# Antibody variants against a RidA family protein

The target was a RidA family protein from a Deltaproteobacteria bacterium: MDIRRINPREWNCNAAVFGDLVFLSGMVADDKSQDMKGQTAQVLKKIDAVLAQAGTHKSRILSATVYMADASLKDAMNESWMAWVDRSNLPTRTAVGAVLTPGTMVEITVCAAK

The starting antibody Fv, with its heavy (H:) and light (L:) chains each numbered sequentially, was: VH: QVQLTESGPGLVAPSQSLSITCTVSGFSLTDYGVHWVRQPPGKGLEWLVVIYWDDIKRYNSALKSRLSISKDNSKSQVFLKMNSLQTDDTAMYYCARGSVFAYWGQGTTLTVSS VL: DIELTQSPATLSVTPGDSVSLSCRASQSVSTILHWYQQKSHESPRLLIKYAILLESGIPSRFSGSGSGTDFTLSINSVETEDFGMYFCQQGHGYPRTFGGGTKLEIK

Backbone model:
């Protein structure tokens, strides 16, 4: 069974599709002038776009991992998450603190079904 | 390019209300929050309020009872109102984009005087 | 509210000197501390974001360091266009707050 790779680059791709499973790379915001709420919103918009390229949708997400540069800002991340998430099709989620590159407040990776 | 421009009444009597408008271009109010910051003559900067793209608002608690903020996405305008003006509300009023204030308007001066 | 205390209030220097400006937060702001320059009759200009990231178009003689509660803006070899006010600002908590400023002036 072949693996389809979406937007391959020098050392990774945006997503890999294997059968009915879709795995996304961790997504980060492009605009570092945004706070946690704003960067989270941009990341989620990027995830929507990659899921669409893979032929699926956020209602089909199985699991999400959220890495925050400062976990004390979880409520701000959640404001954007709660505005975006499909309440009828909630994914599993882990939300943890991590060391991210300077200026990056949040990074999110998801695994979805087609 | 990103641009913010404030417009307001200039001179207002004590106890009256301030209404000022921030007109933006080069970005959409559906993508970014807009903040108001003031600076009394010869003094430092005081953050007042933000309105985010999703209409969530956060206020400086010291001024919350006198402030309101709204926007019109189709006109690219953000509106600040402040009631019960006193002479110590005399300041330059700026609008700015993001929480890392990379873009500022030129400011509009408000003088509160009888 | 998170209070930011800038020191010194005034720095008098000769062009070519290297200087450091201090900003101390009353509680941790992680790395969410930004630096601005403001010249007379102008809007603030962003210099450094997230403690250490130089904003596009800002000369490399500006640099930032620190995390938590103690932050420093450094100017290596001050130029005549650098004189003016410098403010720090935290974006960690609400309300957003600014320091009282440091005036950089010619000796």
């Amino acid at each position: 069974m072949d693996i389809r790779r979406i937007n391959p680059r020098e050392w990774n791709c945006n997503a890999a599709v294997f059968g009915d499973l879709v795995f996304l790379s961790g997504m980060v915001a492009d605009d570092k002038s945004q706070d946690m709420k704003g960067q989270t919103a941009q990341v989620l918009k990027k995830i929507d776009a990659v899921l669409a390229q893979a032929g699926t949708h956020k209602s089909r997400i199985l699991s999400a991992t959220v890495y925050m540069a400062d976990a004390s800002l979880k409520d701000a991340m959640n404001e954007s998450w709660m505005a975006w998430v499909d309440r009828s099709n909630l994914p599993t989620r882990t939300a943890v603190g991590a060391v991210l590159t300077p200026g990056t407040m949040v990074e999110i990776t998801v695994c979805a079904a087609k | 390019q990103v641009q913010l421009t404030e417009s307001g009444p200039g001179l207002v009597a004590p106890s009256q209300s301030l209404s000022i408008t921030c007109t933006v271009s080069g970005f959409s109010l559906t993508d970014y929050g807009v903040h108001w910051v003031r600076q009394p003559p010869g003094k430092g900067l005081e953050w007042l309020v933000v309105i985010y793209w999703d209409d969530i608002k956060r206020y400086n608690s010291a001024l919350k009872s006198r402030l309101s903020i709204s926007k019109d996405n189709s006109k690219s305008q953000v509106f600040l109102k402040m009631n019960s003006l006193q002479t110590d509300d005399t300041a330059m009023y700026y609008c700015a984009r993001g929480s890392v204030f990379a873009y500022w308007g030129q400011g509009t001066t408000l003088t509160v005087s009888s | 509210d998170i209070e930011l205390t800038q020191s010194p209030a005034t720095l008098s220097v000769t062009p070519g000197d290297s200087v450091s400006l201090s900003c101390r937060a009353s509680q941790s702001v992680s790395t969410i501390l930004h630096w601005y320059q403001q010249k007379s009759h102008e809007s603030p200009r962003l210099l450094i974001k997230y403690a250490i990231l130089l904003e596009s178009g800002i000369p490399s003689r500006f640099s930032g360091s620190g995390s938590g509660t103690d932050f420093t803006l450094s100017i290596n070899s001050v130029e005549t266009e650098d004189f003016g006010m410098y403010f720090c600002q935290q974006g960690h908590g609400y309300p957003r707050t600014f320091g009282g400023g440091t005036k950089l002036e010619i000796k």

All structures and effects described here were computed, and none was measured.

## 1. L:Thr31 to Glu

Replacing L:Thr31 with Glu made predicted affinity fall sharply. This CDR-L1 threonine had no steady contact with the target, and the variant could not be placed reliably, so the contacts left the loss unexplained.

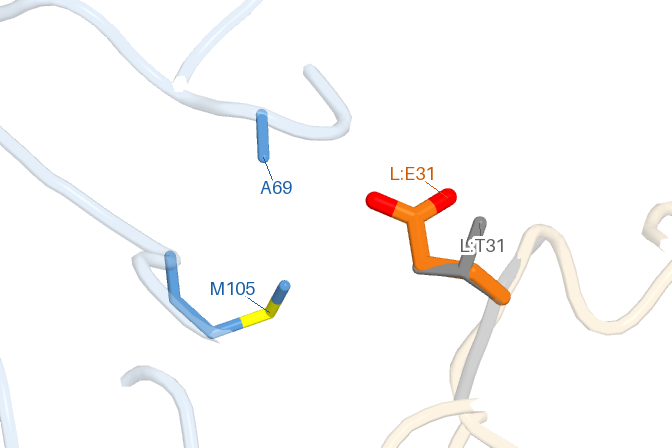
L:Thr31 to Glu, overlaid on the earlier pose near target Ala69 and Met105, with the old side chain gray, the new one orange and target residues blue. Dashes in these pictures mark polar contacts in a single prediction; only those that persist from model to model count as bonds in the text.

## 2. H:Tyr52 to Ile

H:Tyr52 to Ile was predicted to be strongly deleterious, and no convincing complex emerged. In CDR-H2, the tyrosine had hydrogen-bonded to target Asp35 and rested against Lys37. Isoleucine, with neither hydroxyl nor ring, probably could not fill that double role.

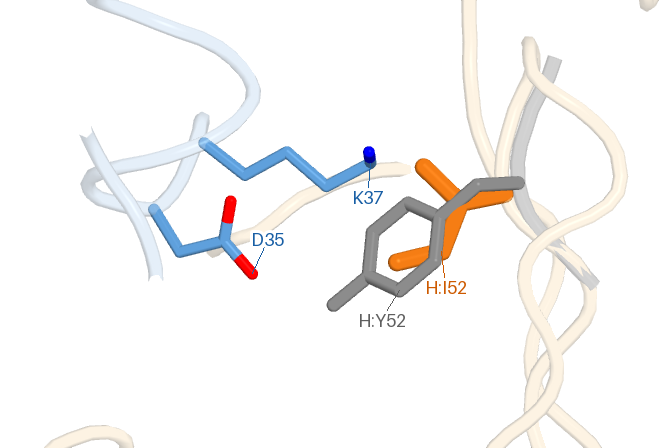
H:Tyr52 to Ile, overlaid on the earlier pose beside target Asp35 and Lys37.

## 3. H:Arg97 to Glu, H:Val100 to Ser, L:Thr31 to Leu, L:Ile32 to Leu

With these four replacements, predicted affinity fell steeply and the binding mode became uncertain. H:Arg97 had formed a salt bridge with target Asp31, H:Val100 had held target Ser33, and L:Ile32 had touched target Met105. Reversing the charge opposite Asp31 was a plausible cause, though not an isolated one.

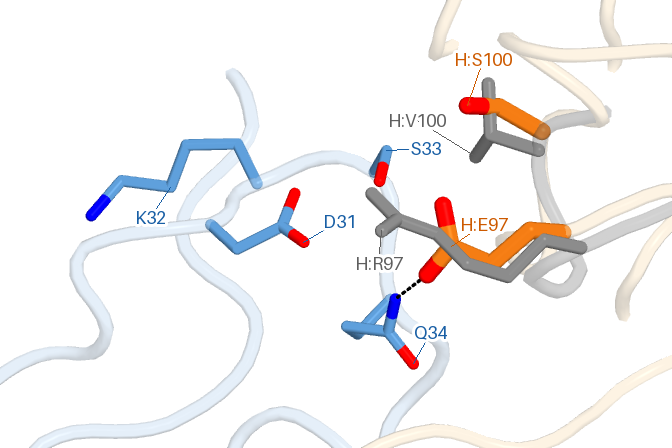
H:Arg97 to Glu and H:Val100 to Ser, with target Asp31 through Gln34.

## 4. H:Asp54 to Glu, H:Ala102 to Gln, L:Tyr50 to His, L:Leu53 to Thr

This combination was predicted to be highly deleterious, leaving no dependable pose. It disturbed both chains at once: H:Asp54 had paired with target Lys37, L:Tyr50 had hydrogen-bonded to the backbone of target Lys32 and Gln34, and L:Leu53 had lain against target Pro102.

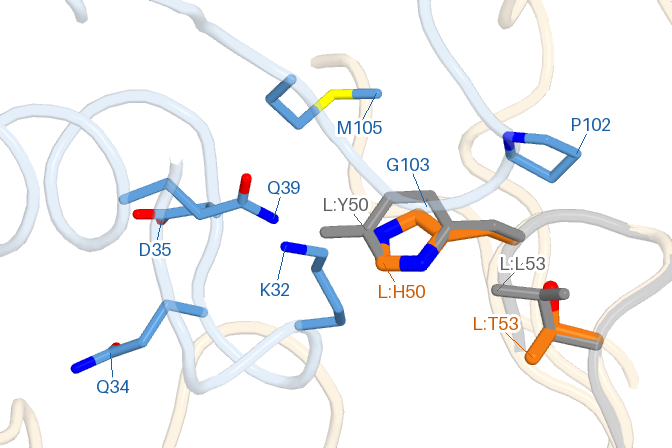
L:Tyr50 to His and L:Leu53 to Thr, overlaid on the earlier pose near target Lys32, Gln34 and Pro102.

## 5. H:Asp54 to Gln

Predicted affinity fell a long way when H:Asp54 alone became Gln, and the model found no trustworthy arrangement. Glutamine is longer and uncharged, so it cannot reproduce the salt bridge to target Lys37. The site appeared to prefer a short acid.

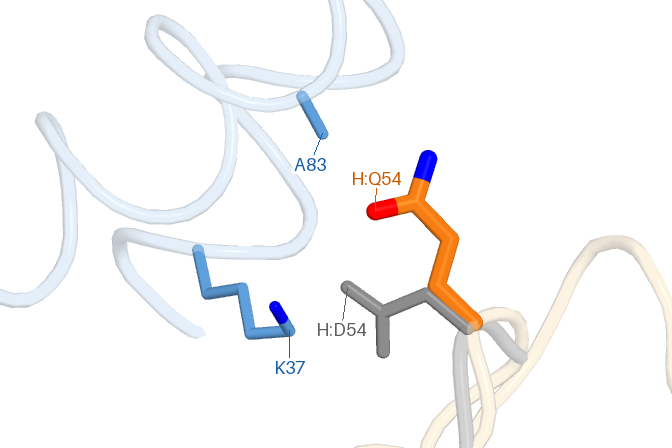
H:Asp54 to Gln, overlaid on the earlier pose near target Lys37.

## 6. H:Gly33 to Glu, H:Gly98 to Ser, L:Gly91 to Ser, L:His92 to Arg

Together, these replacements were predicted to be beneficial, and the variant became the running best. H:Ser98 packed against target Ser33 and hydrogen-bonded to Gln34, which glycine had only brushed. L:Arg92 turned the histidine's hydrogen bond with target Asp70 into a salt bridge and kept the bond to Ser72.

The new contacts may have outweighed the placement of H:Glu33 near the similarly charged target Asp35. L:Ser91 made no steady contact.

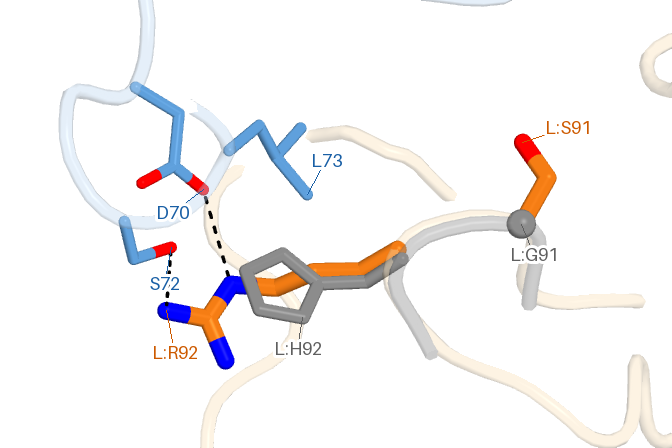
L:His92 to Arg and L:Gly91 to Ser, with target Asp70, Ser72 and Leu73.

## 7. L:Ser30 to Thr

L:Ser30 to Thr was predicted to be neutral and was not kept. Threonine hydrogen-bonded to and packed against target Asp70, which serine had only grazed. An added contact did not guarantee a better design.

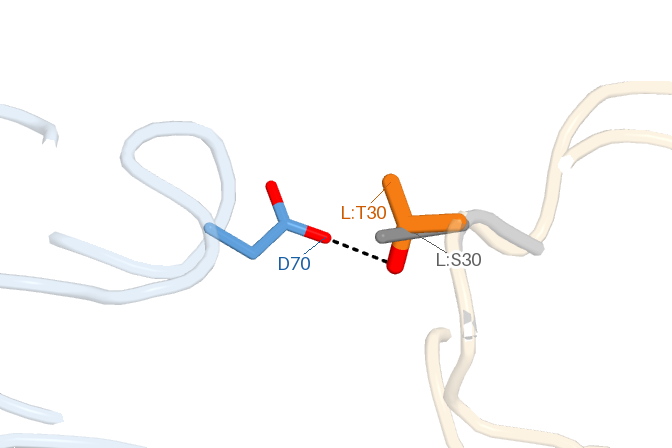
L:Ser30 to Thr beside target Asp70.

## 8. H:Ile56 to Asp, L:Tyr94 to Phe

Predicted affinity rose with this pair, which was carried forward. H:Asp56 joined H:Asp54 in pairing with target Lys37, despite lying near the acidic target Glu79. H:Ser98 and H:Ser99 also gained hydrogen bonds to target Ser33. L:Phe94, like the tyrosine, hardly reached target Asp35. The salt bridge was the likelier contributor, but neither replacement was tested alone.

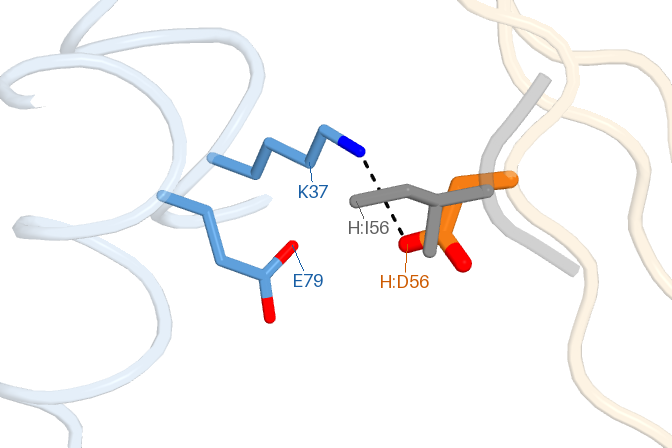
H:Ile56 to Asp, with target Lys37 and Glu79.

## 9. H:Ser99 to Lys

Changing H:Ser99 to Lys caused a large fall in predicted affinity, with no credible pose. This CDR-H3 serine had hydrogen-bonded to target Asp35 and to the backbone of Ser33. Lysine might seem a natural partner for aspartate, but there was probably too little room for it.

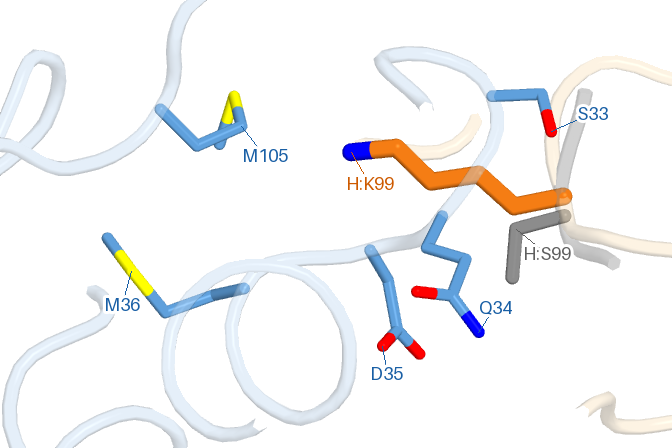
H:Ser99 to Lys, with target Ser33, Gln34 and Asp35.

## 10. H:Arg97 to Trp, L:Arg92 to Gly

Replacing both arginines was predicted to be severely deleterious. The salt bridges to target Asp31 and Asp70 disappeared, leaving H:Trp97 skimming target Ser33 and L:Gly92 scarcely meeting Leu73. Elsewhere, H:Asp31 lost a salt bridge to target Lys45. The damage could not be apportioned between the replacements.

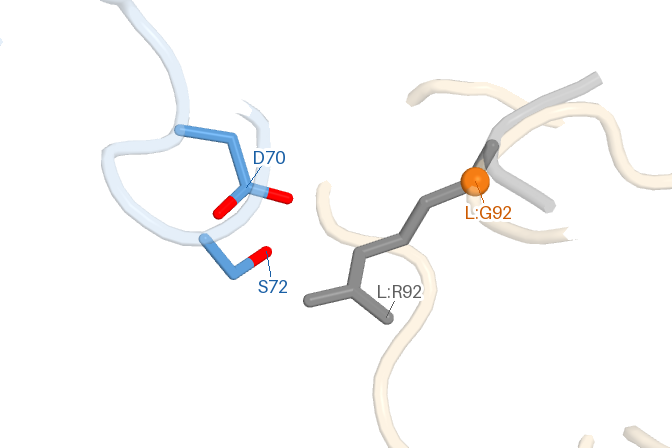
L:Arg92 to Gly, with target Asp70 and Ser72.

## 11. L:Tyr50 to Leu

L:Tyr50 to Leu sent predicted affinity sharply down. The CDR-L2 tyrosine had hydrogen-bonded to target Gln39 and the backbone of Lys32 and Gln34, while packing against Lys32, Gly103 and Met105. Leucine retained only the Gly103 contact, suggesting that hydrophobic bulk alone was insufficient.

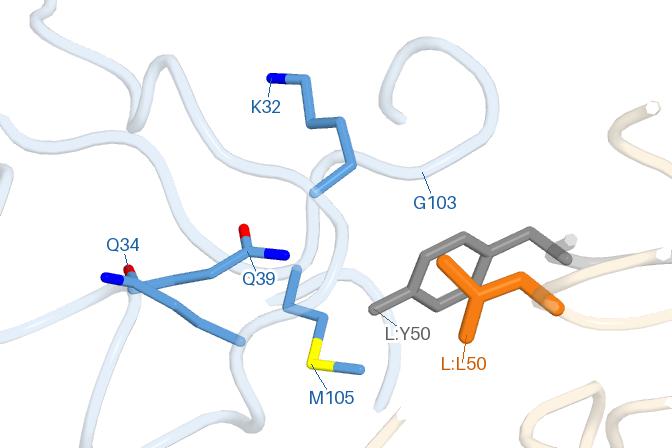
L:Tyr50 to Leu, with target Lys32, Gln34, Gln39, Gly103 and Met105.

## 12. H:Tyr52 to Arg, L:Leu53 to Trp

This variant was predicted to be deleterious. H:Arg52 formed a salt bridge with target Asp35 but brought positive charge close to Lys37, and H:Arg58 lost its pairing with target Glu79. L:Trp53 extended its packing from target Pro102 to Lys32 and Gly103, apparently without compensating. The neutral tyrosine probably sat more comfortably between opposite charges.

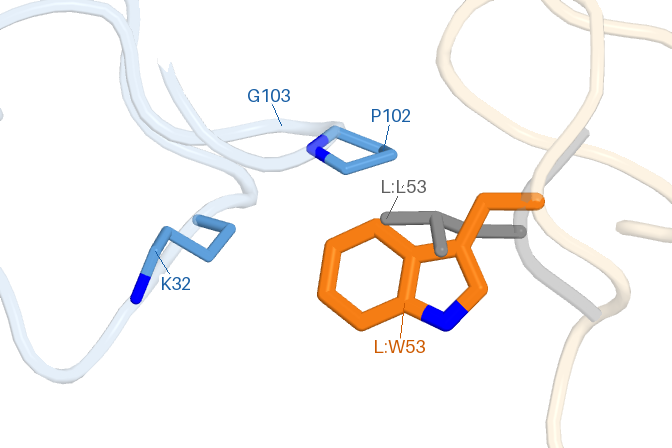
L:Leu53 to Trp, with target Lys32, Pro102 and Gly103.

## 13. H:Asp31 to Glu, H:Ser99 to Tyr

Predicted affinity fell heavily for this pair, and the complex could not be modelled with confidence. H:Asp31 had paired with target Lys45, and glutamate at least preserved the charge. Tyrosine at H:99, like lysine earlier, may have crowded target Ser33 and Asp35.

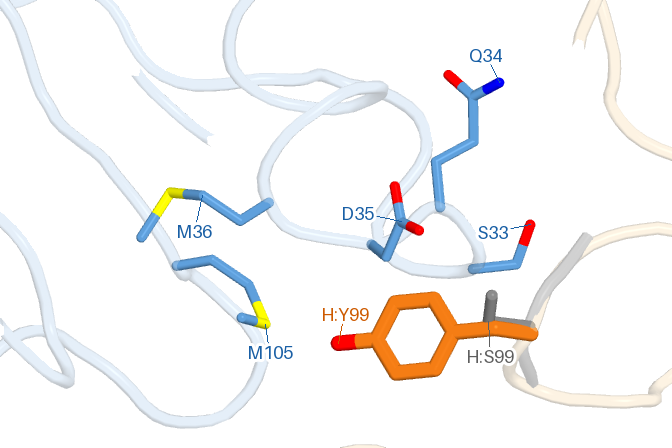
H:Ser99 to Tyr, with target Ser33, Gln34 and Asp35.

## 14. L:Arg92 to Phe

L:Arg92 to Phe was predicted to be beneficial, giving a new running best. This CDR-L3 position traded its salt bridge to target Asp70 and hydrogen bond to Ser72 for packing against Leu73. On the heavy chain, H:Glu33 and the H:Asp31 backbone gained hydrogen bonds to target Gln34. Covering the leucine, perhaps with a small shift in seating, seemed worth more than the polar contacts.

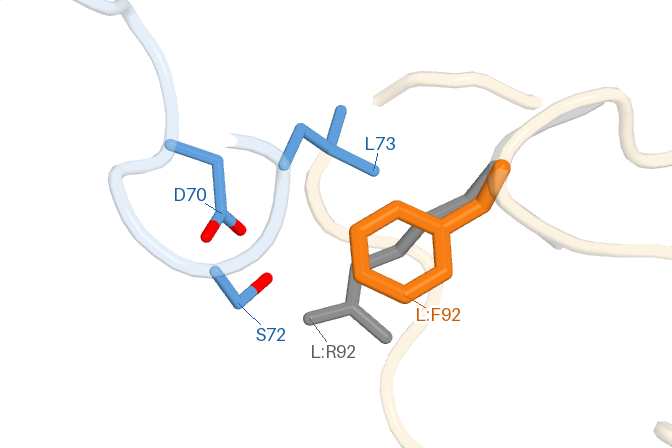
L:Arg92 to Phe, with target Asp70, Ser72 and Leu73.

## 15. H:Glu33 to Gly, H:Trp53 to Phe, H:Ser98 to Gly, H:Val100 to Asn

These replacements brought a steep fall in predicted affinity. Restoring the glycines removed the hydrogen bonds from H:Glu33 to target Gln34 and from H:Ser98 to target Ser33. H:Phe53 still lay against target Lys37, and H:Asn100 kept valine's contacts. That cast suspicion on the glycines without proving them responsible.

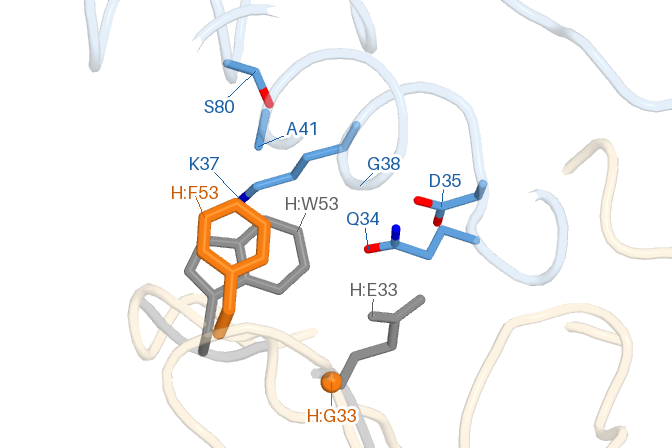
H:Trp53 to Phe and H:Glu33 to Gly, with target Gln34, Asp35, Lys37, Gly38 and Ala41.

## 16. L:Ser30 to Lys

Predicted affinity fell when L:Ser30 became Lys. Lysine packed against target Asp70 as serine had, without forming a salt bridge, and H:Glu33 lost its hydrogen bond to target Gln34. The local contacts offered little explanation.

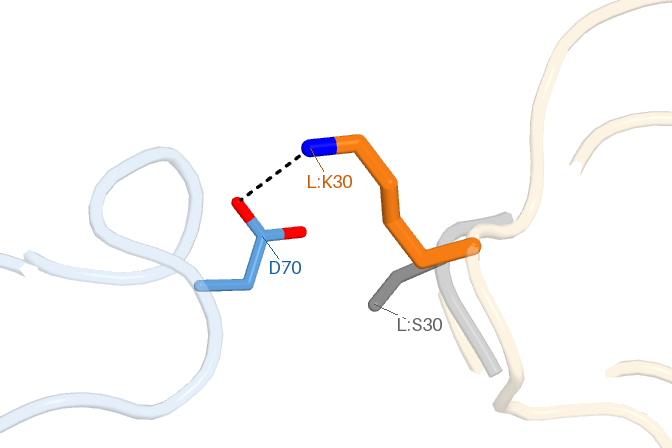
L:Ser30 to Lys beside target Asp70.

## 17. H:Asp31 to Ala, H:Glu33 to Ile, H:Ser98 to Val, L:Leu53 to Ile

This set was predicted to be strongly deleterious. The heavy-chain replacements gave up polar contacts with target Lys45, Gln34 and Ser33, and neighboring H:Tyr32 lost its hold on target Asp31 and Gln34. L:Ile53 still touched target Pro102. Nonpolar side chains seemed poorly suited to the polar patch facing the heavy chain.

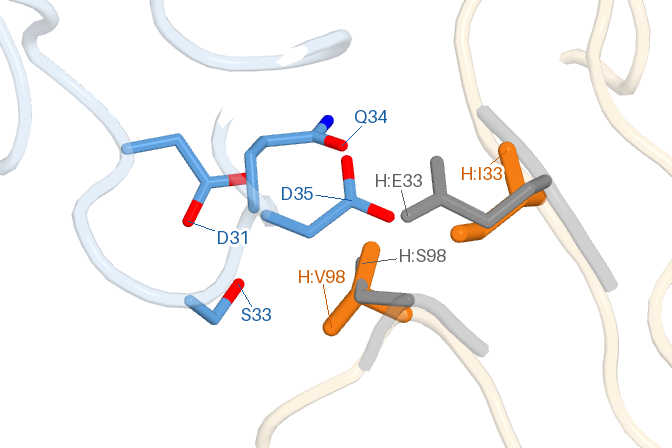
H:Ser98 to Val and H:Glu33 to Ile, with target Asp31, Ser33, Gln34 and Asp35.

## 18. L:Tyr50 to Gln

With L:Tyr50 replaced by Gln, predicted affinity fell substantially. Glutamine hydrogen-bonded to the backbone of target Lys32 and Gly103 but lost the links to Gln34 and Gln39. Heavy-chain bonds to target Gln34 also vanished. Alongside the leucine result, this suggested that both tyrosine's ring and its hydroxyl mattered.

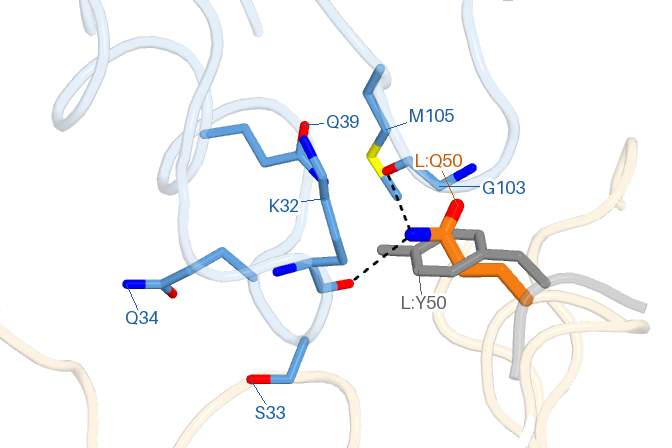
L:Tyr50 to Gln, with target Lys32, Gln34, Gln39 and Gly103.

## The final design

Variant 14 was the best overall, with a confidently modelled interface and predicted affinity far above the start. It carried the replacements H:Glu33, H:Asp56, H:Ser98, L:Ser91, L:Phe92 and L:Phe94.

Its sequence was: VH: QVQLTESGPGLVAPSQSLSITCTVSGFSLTDYEVHWVRQPPGKGLEWLVVIYWDDDKRYNSALKSRLSISKDNSKSQVFLKMNSLQTDDTAMYYCARSSVFAYWGQGTTLTVSS VL: DIELTQSPATLSVTPGDSVSLSCRASQSVSTILHWYQQKSHESPRLLIKYAILLESGIPSRFSGSGSGTDFTLSINSVETEDFGMYFCQQSFGFPRTFGGGTKLEIK

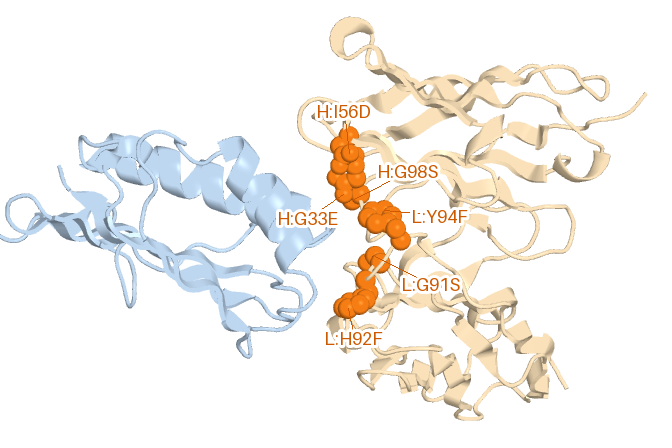
The final complex, with the target pale blue, the binder pale orange and side chains that differ from the start as orange spheres.

## What this target wants

The predictions favor a polar grip on the target loop from Asp31 to Asp35. Single replacements supported tyrosine at L:50 and H:52, each combining packing with hydrogen bonding, and a small serine at H:99. Combined replacements pointed less firmly to arginine at H:97 opposite target Asp31, and to hydrogen-bonding side chains at H:33 and H:98.

Beyond that loop, they favor aspartate facing target Lys37, most clearly at H:54 and probably at H:56, and phenylalanine at L:92 against target Leu73.

They argue against bulk at H:99, replacing either key tyrosine, neutralizing H:54 and stripping polar groups from the heavy-chain contacts. Glutamate at L:31 and lysine at L:30 are also disfavored, so a nearby target charge alone is a poor reason to add its opposite.